The binder covered a helical face of a BolA family transcriptional regulator from Alphaproteobacteria, together with adjoining loops and strands. This surface mixed charged side chains with aliphatic and aromatic ones. All structures were predicted, and every verdict on binding came from computed assessment of their interfaces, not from measurement.

The target sequence, possibly a single domain of the protein, was: MTKGERKKRIEKILIENFKPEHLNIVDDSKSHSGHMEASSDGETHYNIEIESDAFTGKNRIERERMIYKLLEKEFQTGLHALSLKFRN

The starting design, an 89-residue minibinder, was: NKKKKLKNMSKKEKKKFKKDAKELISDAIKRFKKDVKKIRKEAKNLEETVKKLVEKIPIFGKLADTFKEDGFTDEEIKEIFIEVLKENQ

This is the structural model for those sequences.
């Protein structure tokens, strides 16, 4: 596990699959790791803001499922949670 | 960027939204199958299973939080989780 590489993989996957008009990805692991047992590895929580025509006509849950399925490997290798914001 | 809430949905939209919510939970259960299995063995019943899932596995805590933002009550969220757990032995 190397610094910032999960973020880069997520970014590439989302761009390739959604061609977003807006994409912002922020590692939010520190805000969830402020407790004594906080992970030092980072890259476990991401805030993602995305806007794409691919989401037209889909409700929030449908959109989240599309993203979760694409990021399956990341969840299996240490991704804990996503906070997703859709701008459409 | 205002999220569409349950109260702003038609009856048909609410039915679909709840079905989609169950599928999202089901996907997460399959994705975290090993951790979920451990909690099922530790918990005394389904209500305790839901409580432990939400407390101990980050994705389930996040899902519960976002369902609250959608307008589900705590009791409705608990019942949706229980329904999915019964379906995903």
């Amino acid at each position: 596990m190397t610094k910032g590489e999960r973020k880069k993989r997520i970014e590439k996957i989302l761009i390739e699959n959604f061609k977003p008009e807006h994409l912002n990805i922020v590692d939010d692991s520190k805000s969830h790791s402020g407790h004594m047992e906080a992970s030092s590895d980072g890259e476990t929580h991401y805030n993602i803001e995305i806007e794409s025509d691919a989401f037209t006509g889909k409700n929030r849950i449908e959109r989240e499922r599309m993203i979760y399925k694409l990021l399956e490997k990341e969840f299996q290798t240490g991704l804990h949670a996503l906070s997703l914001k859709f701008r459409n | 960027n205002k999220k569409k809430k349950l109260k702003n949905m038609s009856k048909k939209e609410k039915k679909k939204f709840k079905k989609d919510a169950k599928e999202l939970i089901s996907d997460a259960i399959k994705r975290f199958k090993k951790d979920v299995k451990k909690i099922r063995k530790e918990a005394k019943n389904l209500e305790e299973t839901v409580k432990k899932l939400v407390e101990k596995i980050p994705i389930f805590g996040k899902l519960a939080d976002t369902f609250k933002e959608d307008g589900f009550t705590d009791e409705e969220i608990k019942e949706i989780f229980i329904e999915v757990l019964k379906e995903n032995q």

Each trial was made on the best design so far, termed the reference.

The first trial changed binder lysine 16 to arginine, in helix 1, where the lysine formed a salt bridge with target Glu62. Predicted binding fell sharply. The variant could not be placed reliably on the target, suggesting that charge alone was insufficient here.

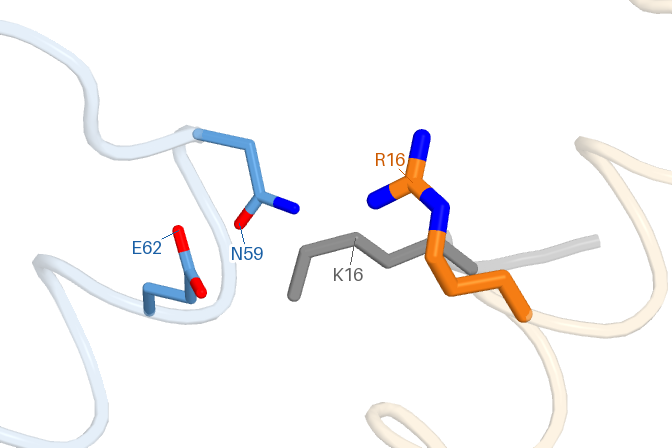
Lysine 16 to arginine beside target Asn59 and Glu62, with the old side chain gray, the new one orange and target residues blue. Dashes in these pictures mark polar contacts in a single prediction; the description keeps to bonds found in a majority of the models.

The substitution of leucine 24 to phenylalanine altered a helix 1 residue resting against target Ile61, Arg65 and Tyr68. The computed verdict was that binding worsened. No dependable arrangement emerged, perhaps because the rigid ring fitted poorly in a space suited to leucine.

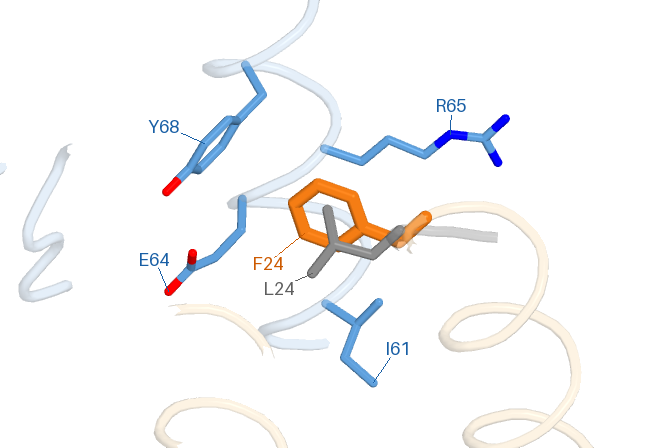
Leucine 24 to phenylalanine, with target Ile61, Glu64, Arg65 and Tyr68.

In the binder's N-terminal loop, lysine 3 to phenylalanine replaced a side chain lying against target Arg60. Binding was expected to strengthen, and the variant became the reference. Phe3 retained the Arg60 contact and also reached target Arg63 and Phe86. An aromatic ring probably suited these neighbours better than another positive charge.

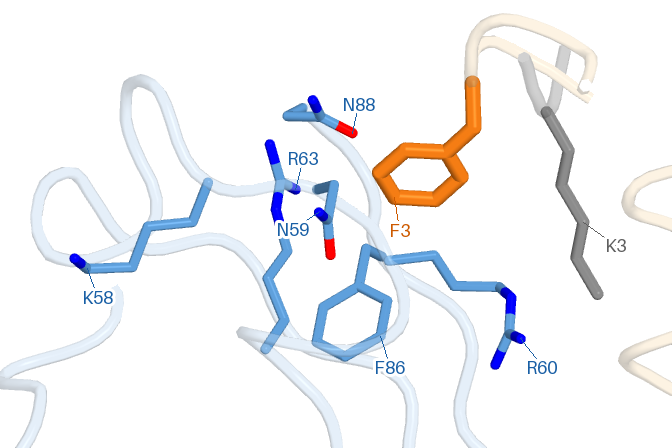
Lysine 3 to phenylalanine among target residues including Arg60, Arg63 and Phe86.

The next trial combined lysine 16 to threonine with aspartate 20 to leucine. Lys16 paired with target Glu62, while Asp20, also near that acid, hydrogen-bonded to target Asn59 and touched Ile61. Predicted binding moved steeply downward. The complex became uncertain, plausibly because neither replacement could reproduce the original polar interaction.

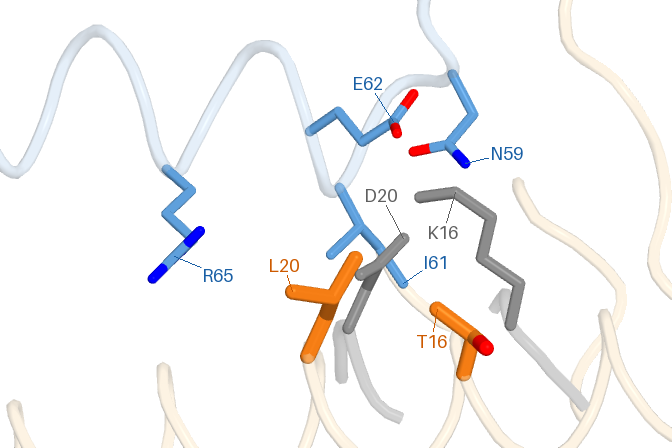
Lysine 16 to threonine and aspartate 20 to leucine, with target Asn59, Ile61, Glu62 and Arg65.

Phenylalanine 17 to histidine was tested with leucine 24 to serine. Both original helix 1 residues contacted target Ile61, with Phe17 also meeting Asn59, and Leu24 meeting Arg65 and Tyr68. Modelled binding was much worse. No convincing pose remained, possibly because the more polar pair covered Ile61 poorly.

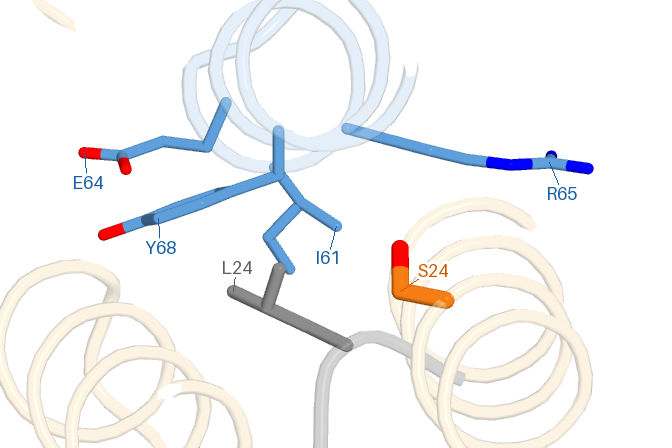
Leucine 24 to serine, with target Ile61, Glu64, Arg65 and Tyr68.

Serine 10 to lysine, at a loop position without lasting target contact, accompanied phenylalanine 17 to leucine, at the position against target Asn59 and Ile61. The pair was predicted to weaken binding greatly. The binder's placement was unresolved, and this trial alone could not apportion the effect.

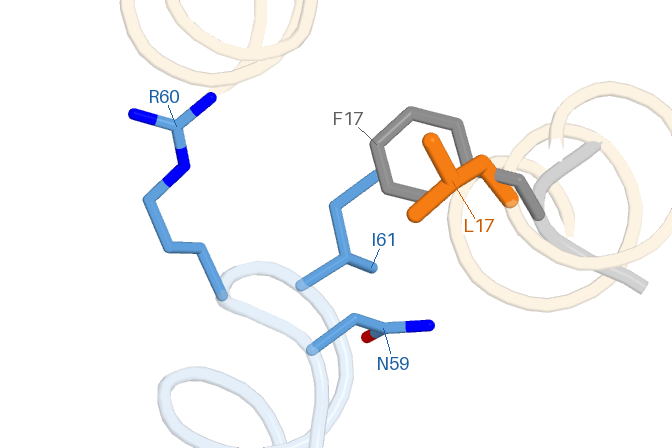
Phenylalanine 17 to leucine, with target Asn59, Arg60 and Ile61.

Another trial joined lysine 2 to tyrosine with alanine 21 to asparagine. Lys2, in the loop, only grazed target Asn88, as Ala21 in helix 1 did Ile61. Computed binding dropped substantially. No reliable complex was obtained, a result that such marginal contacts did not explain.

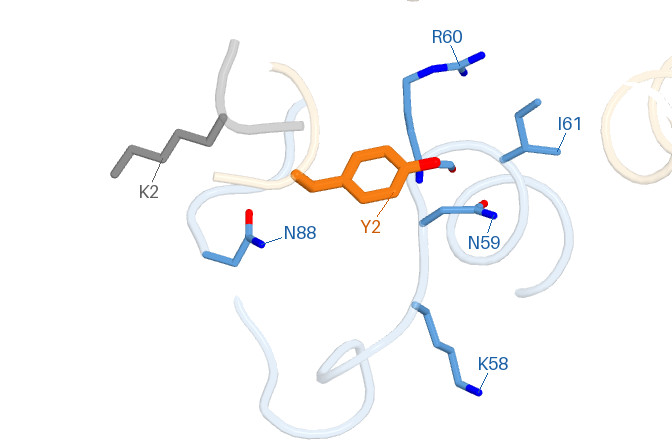
Lysine 2 to tyrosine, overlaid on the earlier design's pose, near target residues including Arg60 and Asn88.

Phenylalanine 17 to tyrosine and aspartate 20 to leucine together changed residues that each contacted target Asn59 and Ile61. The predicted verdict was a large deterioration. Both replacements touched Ile61 but lost Asn59, and binder Arg31 no longer lay against target Glu72. New contacts, from binder Pro58 to target His45 and binder Glu69 to target Arg60, apparently did not compensate.

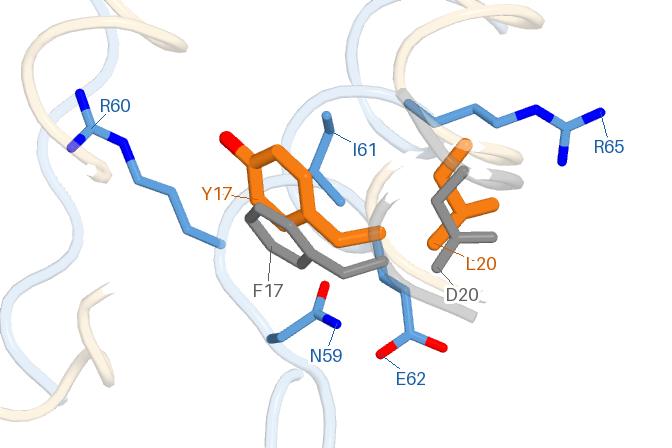
Phenylalanine 17 to tyrosine and aspartate 20 to leucine, with target residues including Asn59 and Ile61.

In helix 4, phenylalanine 67 to leucine reduced a side chain resting on target Ile61. Binding was expected to stay about the same, and the reference was retained. Leu67 merely brushed target Arg60 and Ile61, and binder Arg31 lost its packing against target Glu72, suggesting that neither this packing nor the ring was essential.

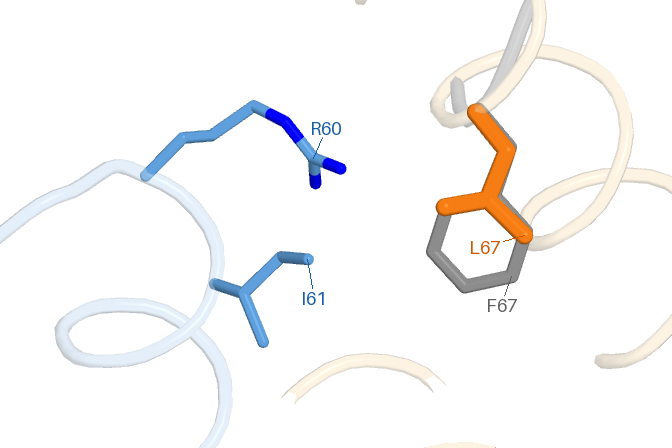
Phenylalanine 67 to leucine, with target Arg60 and Ile61.

Phenylalanine 17 to isoleucine was paired with glutamate 23 to aspartate. Phe17 contacted target Asn59 and Ile61, and Glu23, further along helix 1, formed a salt bridge with Arg65. Predicted binding declined. Asp23 preserved the bridge, but Ile17 kept only Ile61. Helix 4 gained contacts with target Arg60, Tyr68 and Phe75, while its Lys62 lost a hydrogen bond to target Ser83. The lost polar bond and reduced cover of Asn59 may have outweighed these gains.

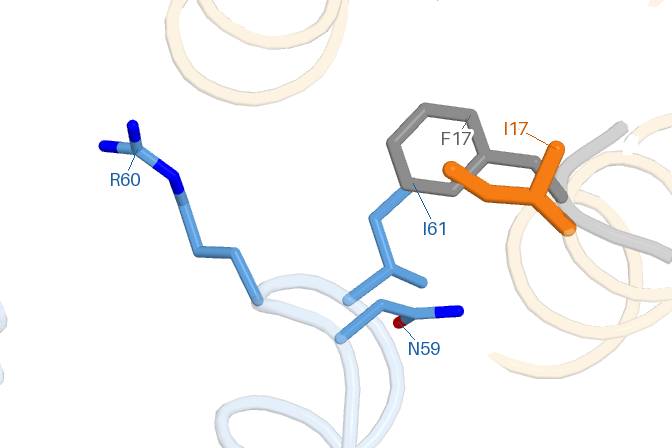
Phenylalanine 17 to isoleucine, with target Asn59, Arg60 and Ile61.

Phenylalanine 17 to leucine was then tested alone, again replacing the ring against target Asn59 and Ile61. Modelled binding worsened markedly. Leu17 kept both partners, but binder Asp20 exchanged them for a salt bridge with target Arg65, and binder Leu24 lost Ile61. A backbone hydrogen bond also appeared between binder Lys4 and target Asn59. The ring thus seemed to hold neighbouring residues in position.

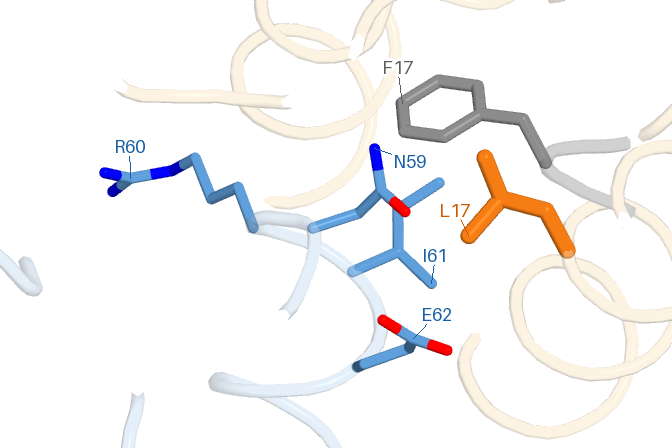
Phenylalanine 17 to leucine, with target Asn59, Arg60, Ile61 and Glu62.

Phenylalanine 17 to tyrosine, at the same Asn59 and Ile61 contact, was combined with proline 58 to arginine, where helix 4 met target His80. The substitutions were predicted to weaken binding severely. No trustworthy pose was found, and either the added hydroxyl or the long charged side chain could have been responsible.

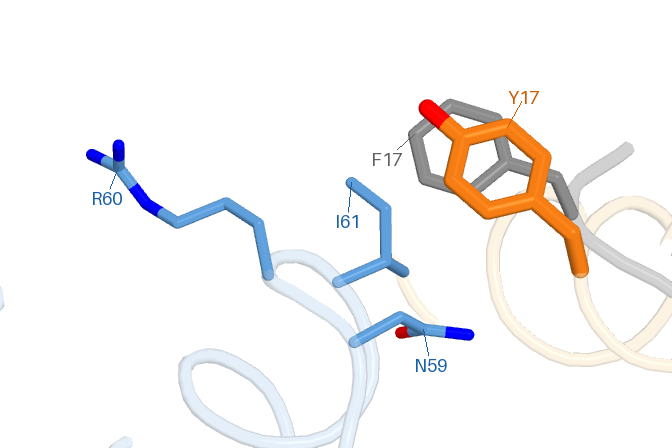
Phenylalanine 17 to tyrosine, with target Asn59, Arg60 and Ile61.

Within helix 1, alanine 21 to glycine accompanied aspartate 27 to asparagine. Ala21 skimmed target Ile61, and Asp27 formed a salt bridge with Arg65. Computed binding fell considerably. Gly21 remained marginal and Asn27 made no persistent contact. Despite some new contacts elsewhere, binder Phe3 lost target Arg63, Phe17 lost Ile61, and Asp20 lost its hydrogen bond to Asn59. Charge removal and a more flexible helix were both plausible causes.

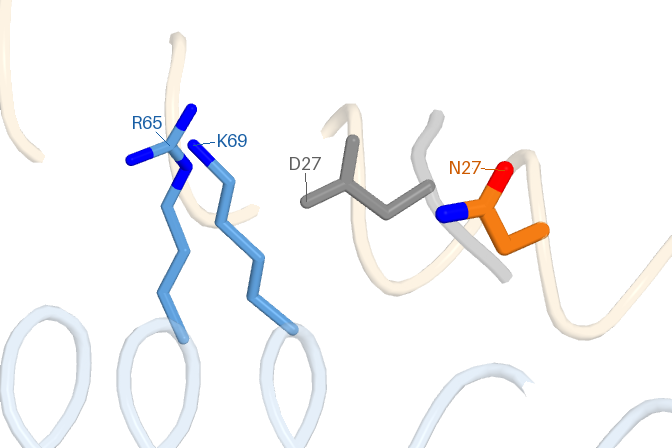
Aspartate 27 to asparagine, with target Arg65 and Lys69.

Aspartate 27 to glutamate lengthened the acid paired with target Arg65, while phenylalanine 67 to lysine replaced a ring against target Ile61. The predicted verdict was far poorer binding. The binder had no well-defined placement. A charge beside hydrophobic Ile61 may have been costly where leucine had been tolerated, although the longer acid could also have contributed.

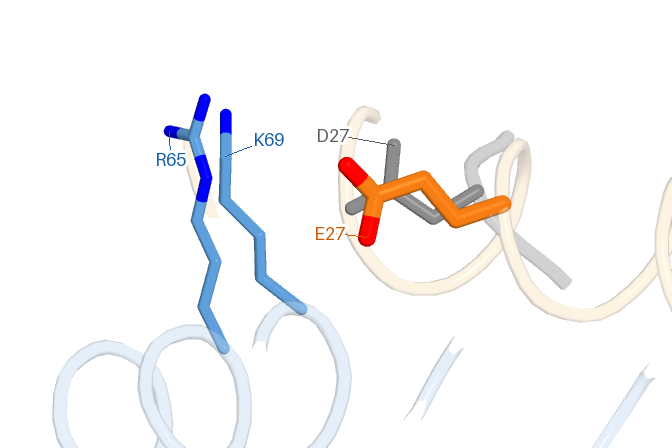
Aspartate 27 to glutamate, with target Arg65 and Lys69.

Alanine 21 to leucine enlarged the residue at the margin of target Ile61. Binding was expected to weaken. Leu21 still made only glancing contact, so the added bulk gained no packing, but the contacts did not explain the decline.

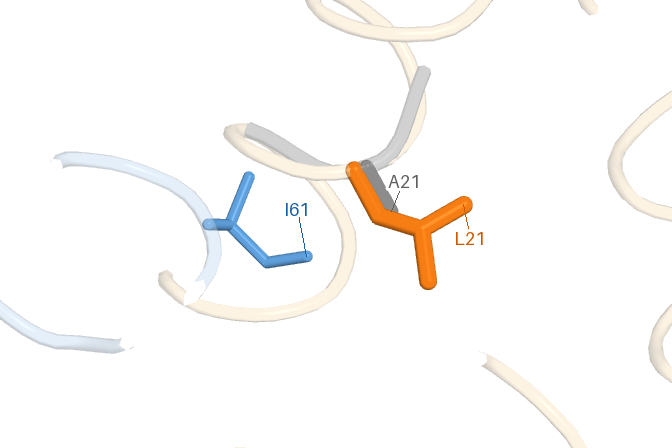
Alanine 21 to leucine beside target Ile61.

Lysine 38 to arginine, in helix 2, was combined with leucine 63 to glutamine, in helix 4. Lys38 had no stable target contact, and Leu63 lightly touched target Tyr68. Predicted binding rose, and both substitutions were carried forward. Neither new residue contacted the target consistently, so the gain lacked a direct explanation and could not be assigned to either.

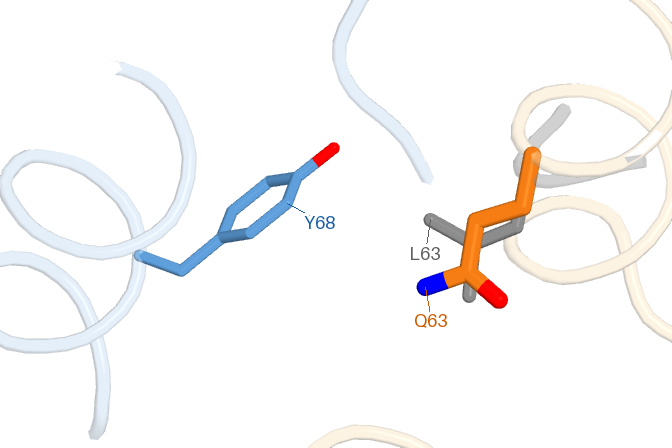
Leucine 63 to glutamine beside target Tyr68.

This variant, carrying Phe3, Arg38 and Gln63, was the best overall, with a confidently modelled interface and far better predicted binding than the starting design.

Its sequence was: NKFKKLKNMSKKEKKKFKKDAKELISDAIKRFKKDVKRIRKEAKNLEETVKKLVEKIPIFGKQADTFKEDGFTDEEIKEIFIEVLKENQ

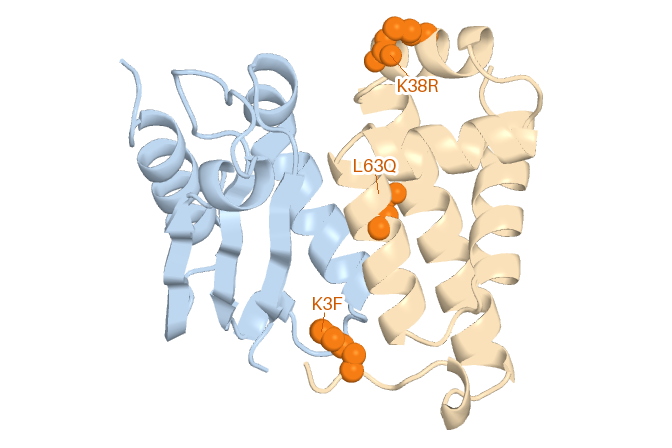
The final complex, with the target pale blue, the binder pale orange and side chains differing from the start as orange spheres.

Taken together, the predictions favored hydrophobic cover of target Ile61 by binder Phe17 and Leu24, and an aromatic ring at binder position 3 against target Arg60, Arg63 and Phe86. Around these, they favored complementary polar groups on the binder: Lys16 for target Glu62, Asp20 for Asn59, acids at 23 and 27 for Arg65, Arg31 for Glu72 and Asp70 for Arg60. Binder Phe32, Pro58 and Ile59 extended the packing to target Phe75, His80 and Tyr68, respectively, though none was tested alone. Position 67 tolerated leucine, and the best design had polar glutamine at 63. The predictions argued against even conservative replacement of Lys16, Phe17 or Leu24, and against enlarging Ala21. Removing the acids at 20 or 27 also appeared unfavorable, although that evidence came only from combined substitutions.